Client: How does a binder grip a patch with so few large side chains? This site on an ABM domain-containing protein from Phytophthora parasitica is rich in alanine, glycine and proline, with charged residues around it.

The target sequence is MVYTLVVHLHSKEGKDIEEKIHNKLVEASQTYMKDAEVIGWHVMQDHVDTRKWTIVERYERESSLKIHQANPYYAEFGAYMGPLLDQPLEIYQFNELDTSKPVHVE

The starting design, an 85-residue minibinder, is SREEKEFKRFVELFTEFMMKVYDYYRSNATKEELEEIEKLLEKLDKMYTDLEKAFEGDPKKQRLLESFKDQKDWYYEIKERKLSQ

Predicted structure:
């Protein structure tokens, strides 16, 4: 069952910090999308509040997260991002519903 | 190689350090948790010296080693800020 994380980030004040986060998130998406068992690693910015960011991470299974964290880039990414944020991460975990087949709704 | 195996171990320990430093950033740490961070940092510092030399010609590994130095600096900034309160 696809295992999905939704991660919300809040950046420190400053357009230079927003630019750094933007570019680092793009690099991370491009990096992780090459990794085994990563189905998707999508990065986005709130359409109104430019200091709010969201990552949607889709994995083949829950254990895939250990493979993701074993990528040397994972530590580099965390070390780069941490100082740029001013609030704790909000992390939500999901078993993704399979939408590939017809269903009957009563 | 031994150097590649040692680098892989460094990455594992650095990942643990990075996560613990972020946890310390977002919340308070117990004395035991700070001692764990300090022991881990001491080990990483020793490994860093040898790995920096061993992989001098490897830009990707040097970039990761530099990230460790940055995370170490950030840890001390967090510690200073929290102890000054």
């Amino acid at each position: 069952m696809v295992y999905t994380l939704v991660v919300h980030l809040h950046s420190k004040e400053g357009k230079d910090i927003e630019e750094k986060i933007h570019n680092k998130l793009v690099e991370a998406s491009q990096t992780y999308m090459k990794d085994a068992e990563v189905i998707g690693w999508h990065v986005m910015q709130d359409h109104v509040d430019t200091r709010k960011w969201t990552i949607v991470e889709r994995y083949e299974r829950e254990s895939s997260l250990k493979i993701h964290q074993a990528n040397p880039y994972y530590a580099e990414f965390g070390a780069y991002m941490g100082p740029l944020l001013d609030q704790p991460l909000e992390i939500y975990q999901f078993n993704e519903l399979d939408t590939s087949k017809p269903v009957h709704v009563e | 190689s031994r150097e590649e195996k040692e680098f892989k171990r460094f990455v594992e320990l650095f990942t643990e350090f990075m996560m613990k430093v972020y946890d310390y950033y977002r919340s308070n740490a117990t004395k035991e948790e700070l001692e764990e961070i300090e022991k881990l940092l001491e080990k990483l510092d020793k490994m860093y010296t040898d790995l920096e030399k061993a992989f001098e010609g490897d830009p990707k590994k040097q970039r990761l080693l530099e990230s460790f130095k940055d995370q170490k600096d950030w840890y001390y900034e967090i510690k200073e800020r929290k102890l000054s309160q």

Consultant: It lays its first and third helices against a helical stretch of the target and the loop that follows. The interfaces are all models, and their effects on binding are predicted, not measured.

Client: Binder M19, in the first helix, only grazes target Y74. What does M19N do?

Consultant: It is expected to enhance affinity greatly. N19 hydrogen-bonds to target Y74, while binder Y22 gains contact with target G78 and hydrogen bonds to the backbone of G78 and G82. A short amide probably suits the tyrosine's hydroxyl and lets the helix settle closer. This becomes the best design so far, and M19N is carried forward.

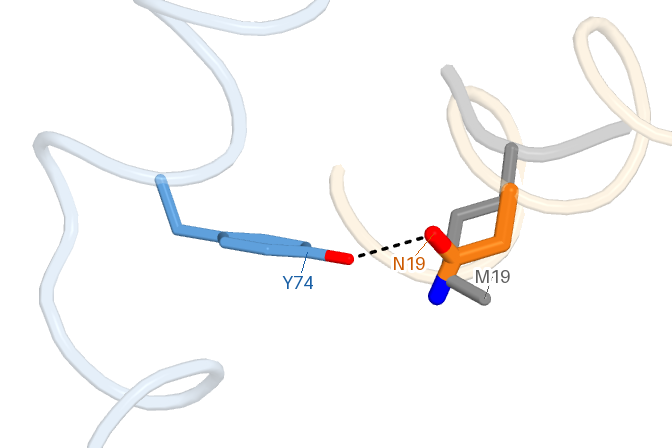
M19N beside target Y74, with the old side chain gray, the new one orange and the target blue. Only one of the repeated predictions is pictured each time, with dashes for its possible hydrogen bonds; the discussion ignores those that don't recur across predictions.

Client: Binder Y25 now hydrogen-bonds to the backbone of target L85 and Q87 and rests against Q87 and P88. E52, in the second helix, makes no lasting contact. What about Y25W with E52K?

Consultant: Predicted affinity is essentially unchanged, so neither is kept. W25 lies against target L85, Q87 and P88 without the hydrogen bonds, K52 stays clear, and a salt bridge from binder E77 to target K12 disappears. The broader ring may make up for the lost bonds.

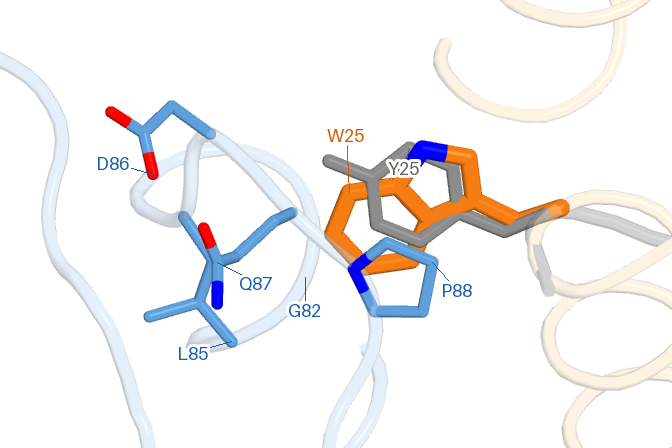
Y25W near target G82 and loop residues L85 to P88.

Client: And Y25L, putting leucine against that same loop?

Consultant: That is expected to reduce affinity sharply. L25 loses hold of the loop, and the E77 salt bridge goes too. Since the tryptophan mutant copes without that bridge, the likelier trouble is that leucine lacks an aromatic ring's reach and flat face.

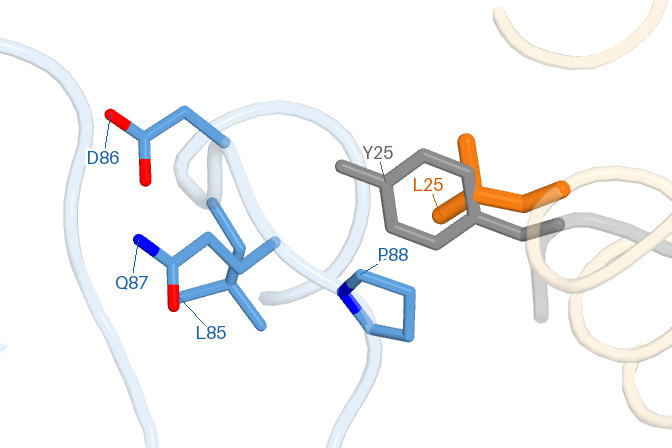
Y25L with target L85, D86, Q87 and P88.

Client: Binder K60, in the third helix, has no regular partner on the target. How does K60F fare?

Consultant: It is expected to reduce affinity greatly, and the mutant has no reliable modelled binding position. The contacts do not explain why.

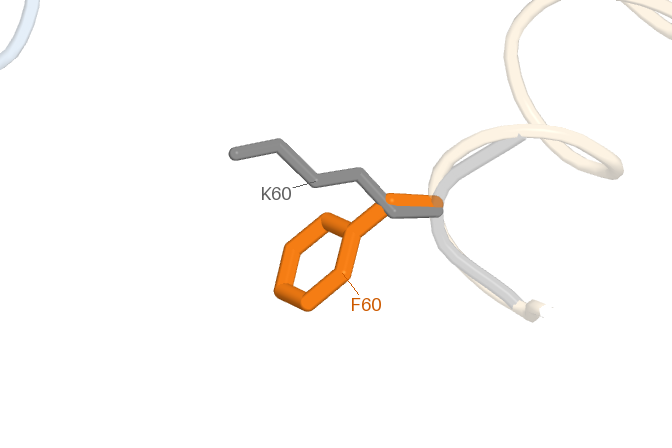
K60F overlaid on the earlier design's pose, with no target residue close enough to draw.

Client: Farther along that helix, Q71 rests on target A79. What happens with Q71H?

Consultant: Expect it to reduce affinity by a wide margin. The binder's placement becomes uncertain, so new contacts cannot be read. Perhaps a rigid ring fits over the alanine less easily than flexible glutamine.

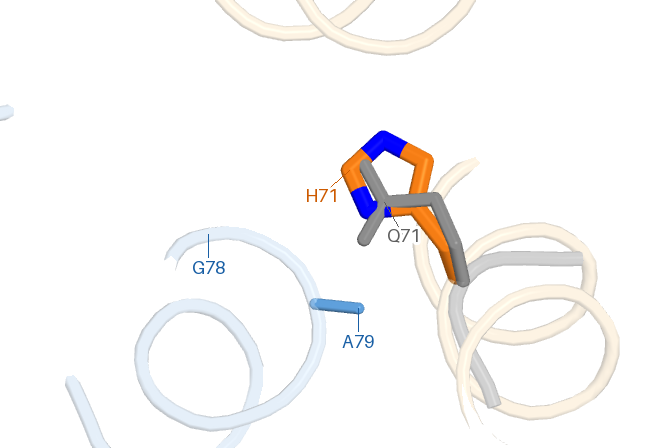
Q71H beside target G78 and A79.

Client: Binder R26 leans on target P88. What about R26P?

Consultant: This mutation is expected to reduce affinity severely, leaving no dependable model of the complex. Proline lacks the backbone NH that a helix uses for hydrogen bonding, so it may distort the first helix right beside Y25.

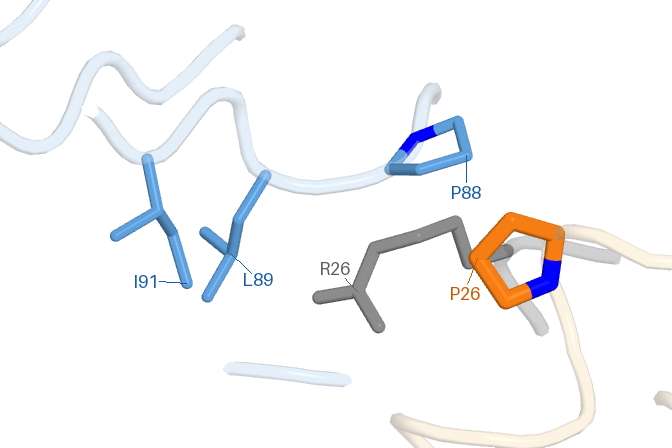
R26P overlaid on the earlier design's pose, near target P88, L89 and I91.

Client: The binder's W74 covers target G82 and P83. Suppose it becomes valine, W74V?

Consultant: That is expected to reduce affinity substantially, and the docking becomes doubtful. Glycine leaves backbone exposed and proline offers a nonpolar ring. Tryptophan can span both, whereas valine is probably too small.

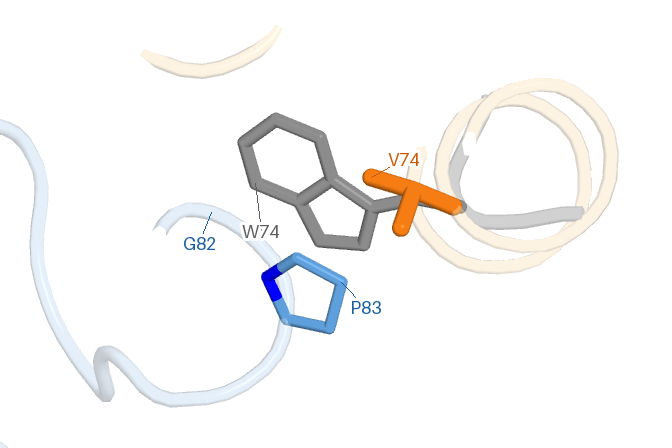
W74V overlaid on the earlier design's pose, with target G82 and P83.

Client: Binder M18 touches target Y74 and G78, while binder Y76 has no persistent contact. What do M18F and Y76E do together?

Consultant: The pair is expected to reduce affinity greatly, with no trustworthy bound arrangement. Phenylalanine might crowd the target helix, or losing the tyrosine might unsettle the binder's fold. The effects cannot be separated.

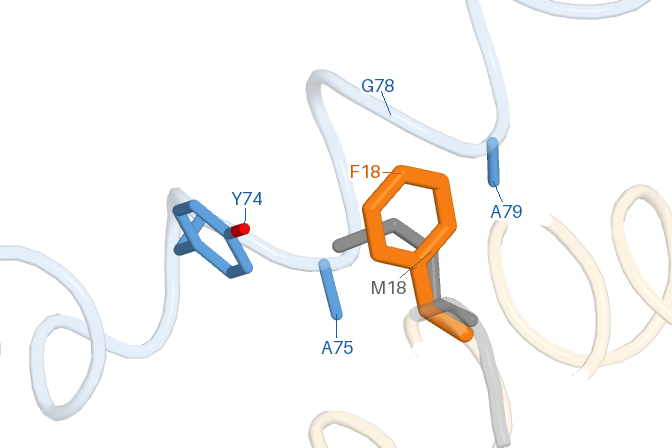
M18F facing target Y74, A75, G78 and A79.

Client: What about Y25R, at the residue holding the target loop, with S67H, where the binder's serine touches target E76?

Consultant: Together they are expected to reduce affinity steeply, and where the binder sits is unclear. Losing the aromatic ring would fit the leucine result, but histidine may also be too bulky at 67.

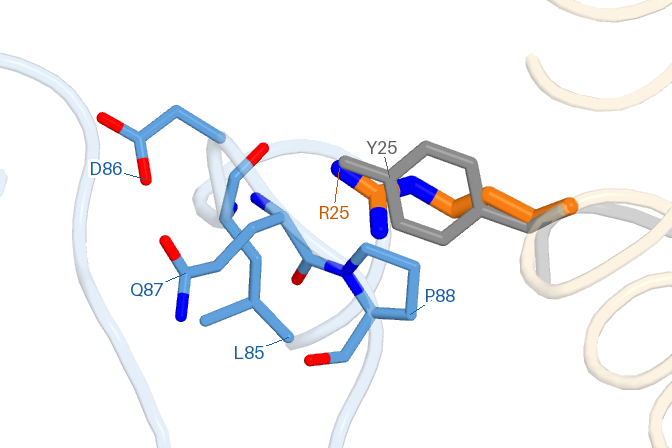
Y25R overlaid on the earlier design's pose, beside target L85 to P88.

Client: Binder Y22 contacts target G78, G82 and L89 and hydrogen-bonds to the backbone of both glycines. How does Y22I compare?

Consultant: It is expected to reduce affinity drastically, and no convincing complex emerges. The glycines leave room for a ring to approach and a hydroxyl to reach the backbone. Isoleucine offers neither, which likely explains the loss.

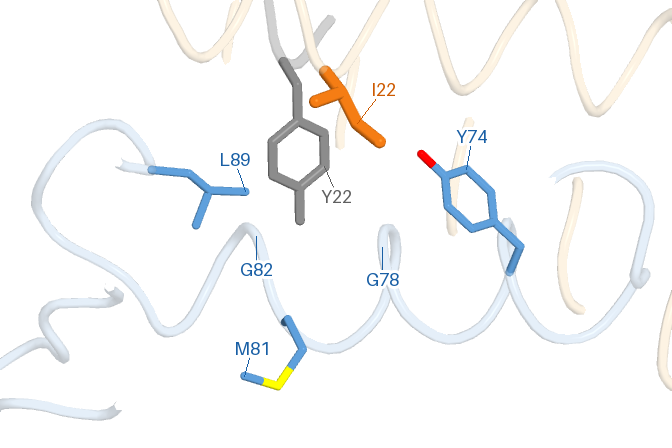
Y22I among target Y74, G78, M81, G82 and L89.

Client: Take Y25F with R26K, at the binder residues that meet the target loop around P88. What follows?

Consultant: Affinity is expected to stay about level, so the best design so far stands. F25 lies along target L85, D86, Q87 and P88, and K26 still touches P88. The ring at 25 apparently matters more than its hydroxyl, and lysine's hydrocarbon stem seems to serve as well as arginine's.

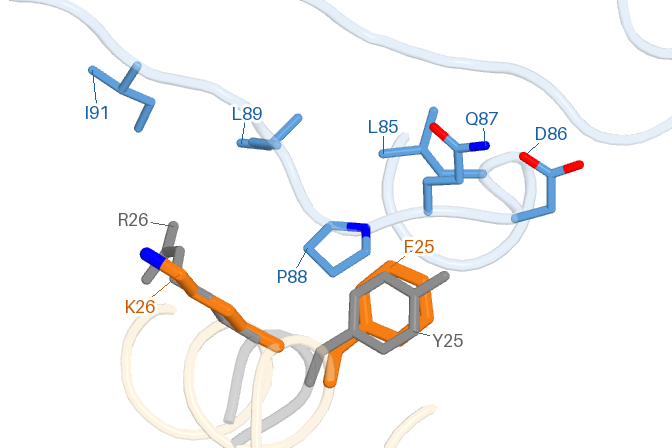
Y25F and R26K with target L85 to L89 and I91.

Client: Binder R63 forms salt bridges with target E27 and E76 and lies against E76, but is near the positive K24. What does R63H do?

Consultant: Little change in affinity is predicted, and it is not adopted. H63 touches and hydrogen-bonds to target E76, while binder L64 loses contact with target P72. Giving up the salt bridges may be offset by that hydrogen bond and less repulsion from K24.

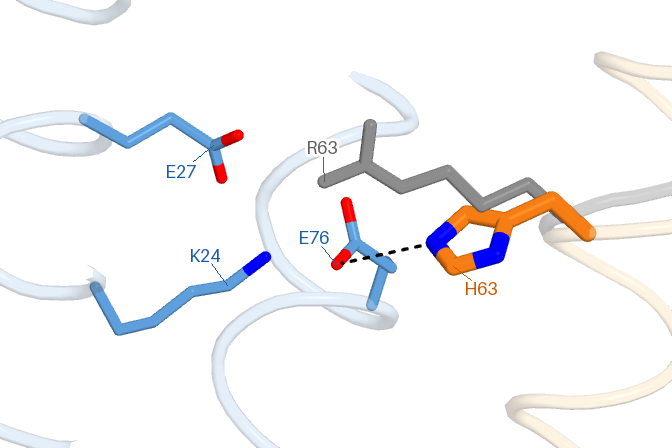
R63H near target K24, E27 and E76.

Client: Consider Y22R with S67E, replacing the tyrosine over the target's glycines and the serine beside target E76.

Consultant: These are expected to reduce affinity heavily, with no well-defined binding mode. Arginine may fit the glycine surface poorly, and the new glutamate may repel E76. Either could be responsible.

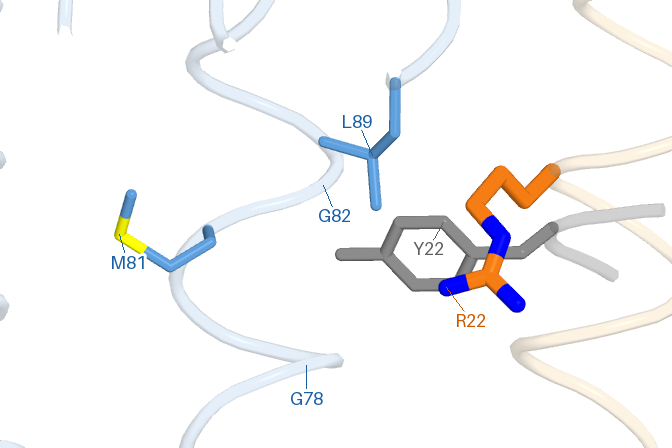
Y22R with target G78, M81, G82 and L89.

Client: Binder E77 pairs with target K12. What if E77Q removes its charge?

Consultant: The expected affinity hardly moves, and E77 stays. Q77 has no lasting target contact, and binder R63 loses both its salt bridges and its closeness to target K24. These charge pairs probably add little overall, as is common where water competes for them.

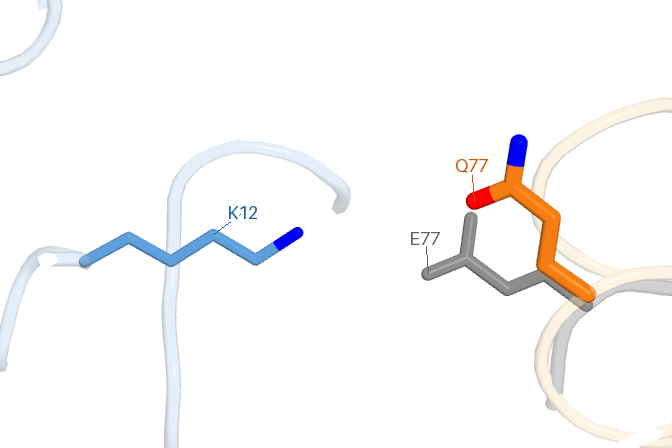
E77Q and target K12.

Client: In the first helix, binder V11 sits on target P72 and F14 on A75. What about V11E with F14Y?

Consultant: The combination is expected to reduce affinity greatly, and its orientation on the target is unresolved. Both add polar groups at nonpolar contacts, where shedding water may be costly, though neither can be singled out.

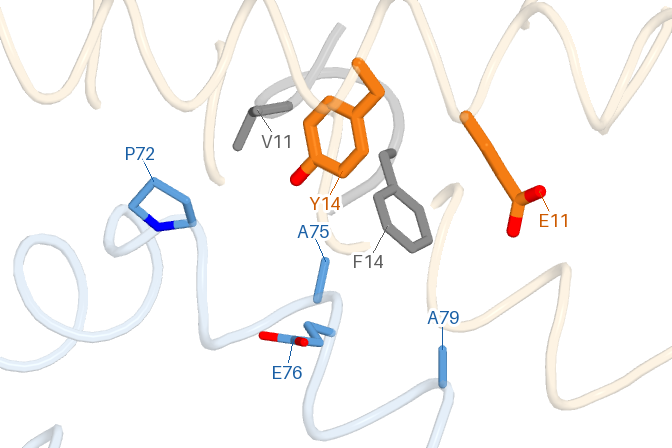
V11E and F14Y near target P72, A75, E76 and A79.

Client: Binder T15 touches target Y74. What if T15W is paired with S67E, again beside target E76?

Consultant: That mutant is expected to reduce affinity sharply, without a credible docked structure. Tryptophan may be too large here. S67E appears in both this mutant and the Y22R one, which is consistent with charge repulsion, but neither isolates it.

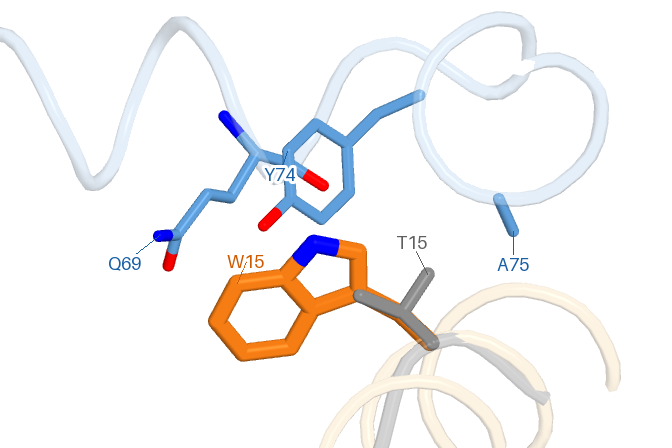
T15W overlaid on the earlier design's pose, near target Q69, Y74 and A75.

Client: And F14G with M18N, at the binder residues covering target A75, Y74 and G78?

Consultant: A large effect is expected: they reduce affinity, and the modelled placement is unreliable. Together they strip nonpolar surface from the interface, and glycine may also weaken the helix. How much each contributes is unknown.

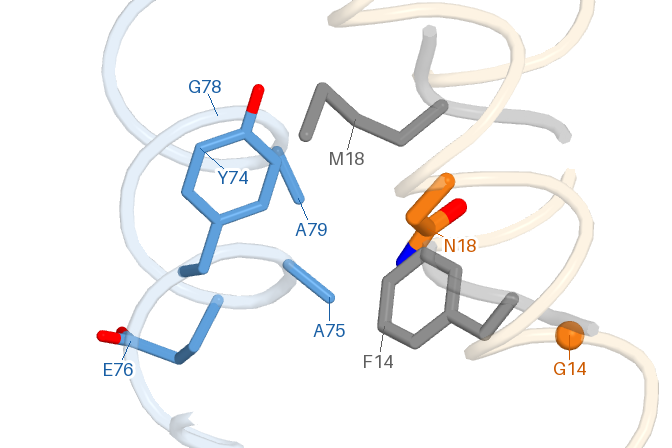
F14G and M18N facing target Y74, A75, E76, G78 and A79.

Client: What about M18V, at the methionine against target Y74 and G78, with K53R, at a second-helix residue that makes no sustained contact?

Consultant: The pair is expected to enhance affinity clearly. V18 rests on target A75 and G78, binder N19 now lies against target Y74 as well as bonding to it, and R53 stays off the target. A compact nonpolar residue may allow a closer fit, which would also agree with the phenylalanine and asparagine mutants, though K53R could contribute. Both mutations are kept.

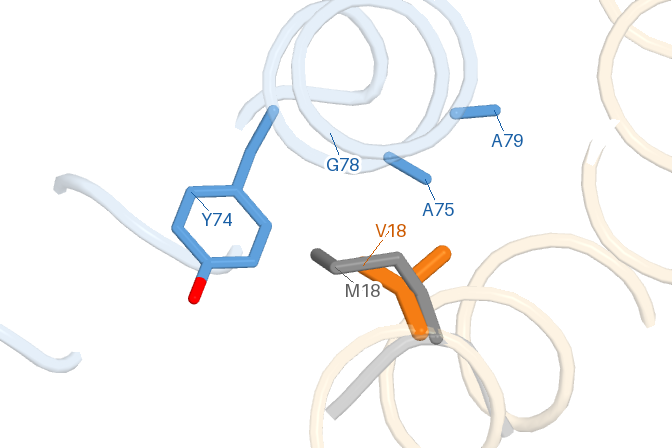
M18V with target Y74, A75, G78 and A79.

Client: Which design comes out best overall?

Consultant: That one, carrying M18V, M19N and K53R. Its interface is confidently modelled, and it is expected to enhance affinity greatly over the start.

Its sequence is SREEKEFKRFVELFTEFVNKVYDYYRSNATKEELEEIEKLLEKLDKMYTDLERAFEGDPKKQRLLESFKDQKDWYYEIKERKLSQ

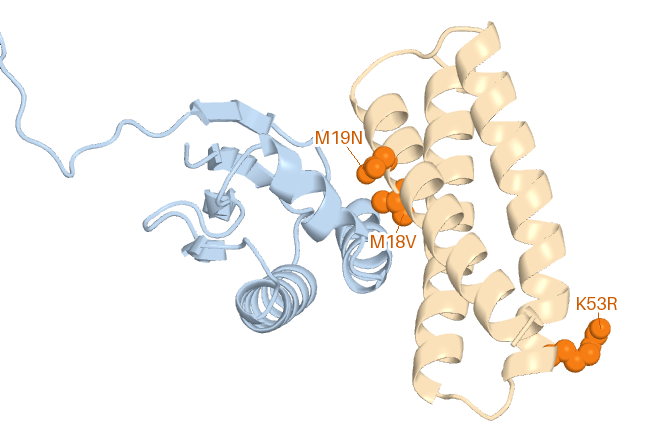
The final complex, with the target pale blue, the binder pale orange and side chains that differ from the start as orange spheres.

Client: So what does this target want from a binder?

Consultant: The predictions favor aromatic rings over its glycines, prolines and exposed backbone. On the binder, that means tyrosine at 22 for target G78 and G82, tryptophan at 74 for G82 and P83, and an aromatic at 25 for the loop around P88. They favor asparagine at 19 to hydrogen-bond with target Y74, and glutamine over histidine at 71. Less certainly, because those mutations come in pairs, they favor a compact nonpolar residue at 18, nonpolar residues at 11 and 14, and small ones at 15 and 67.

The salt bridges from binder 63 and 77 look dispensable, and lysine seems acceptable at 26. The predictions argue against replacing the key rings with aliphatic side chains, against proline at 26 and phenylalanine at 60, and tentatively against a negative charge facing target E76.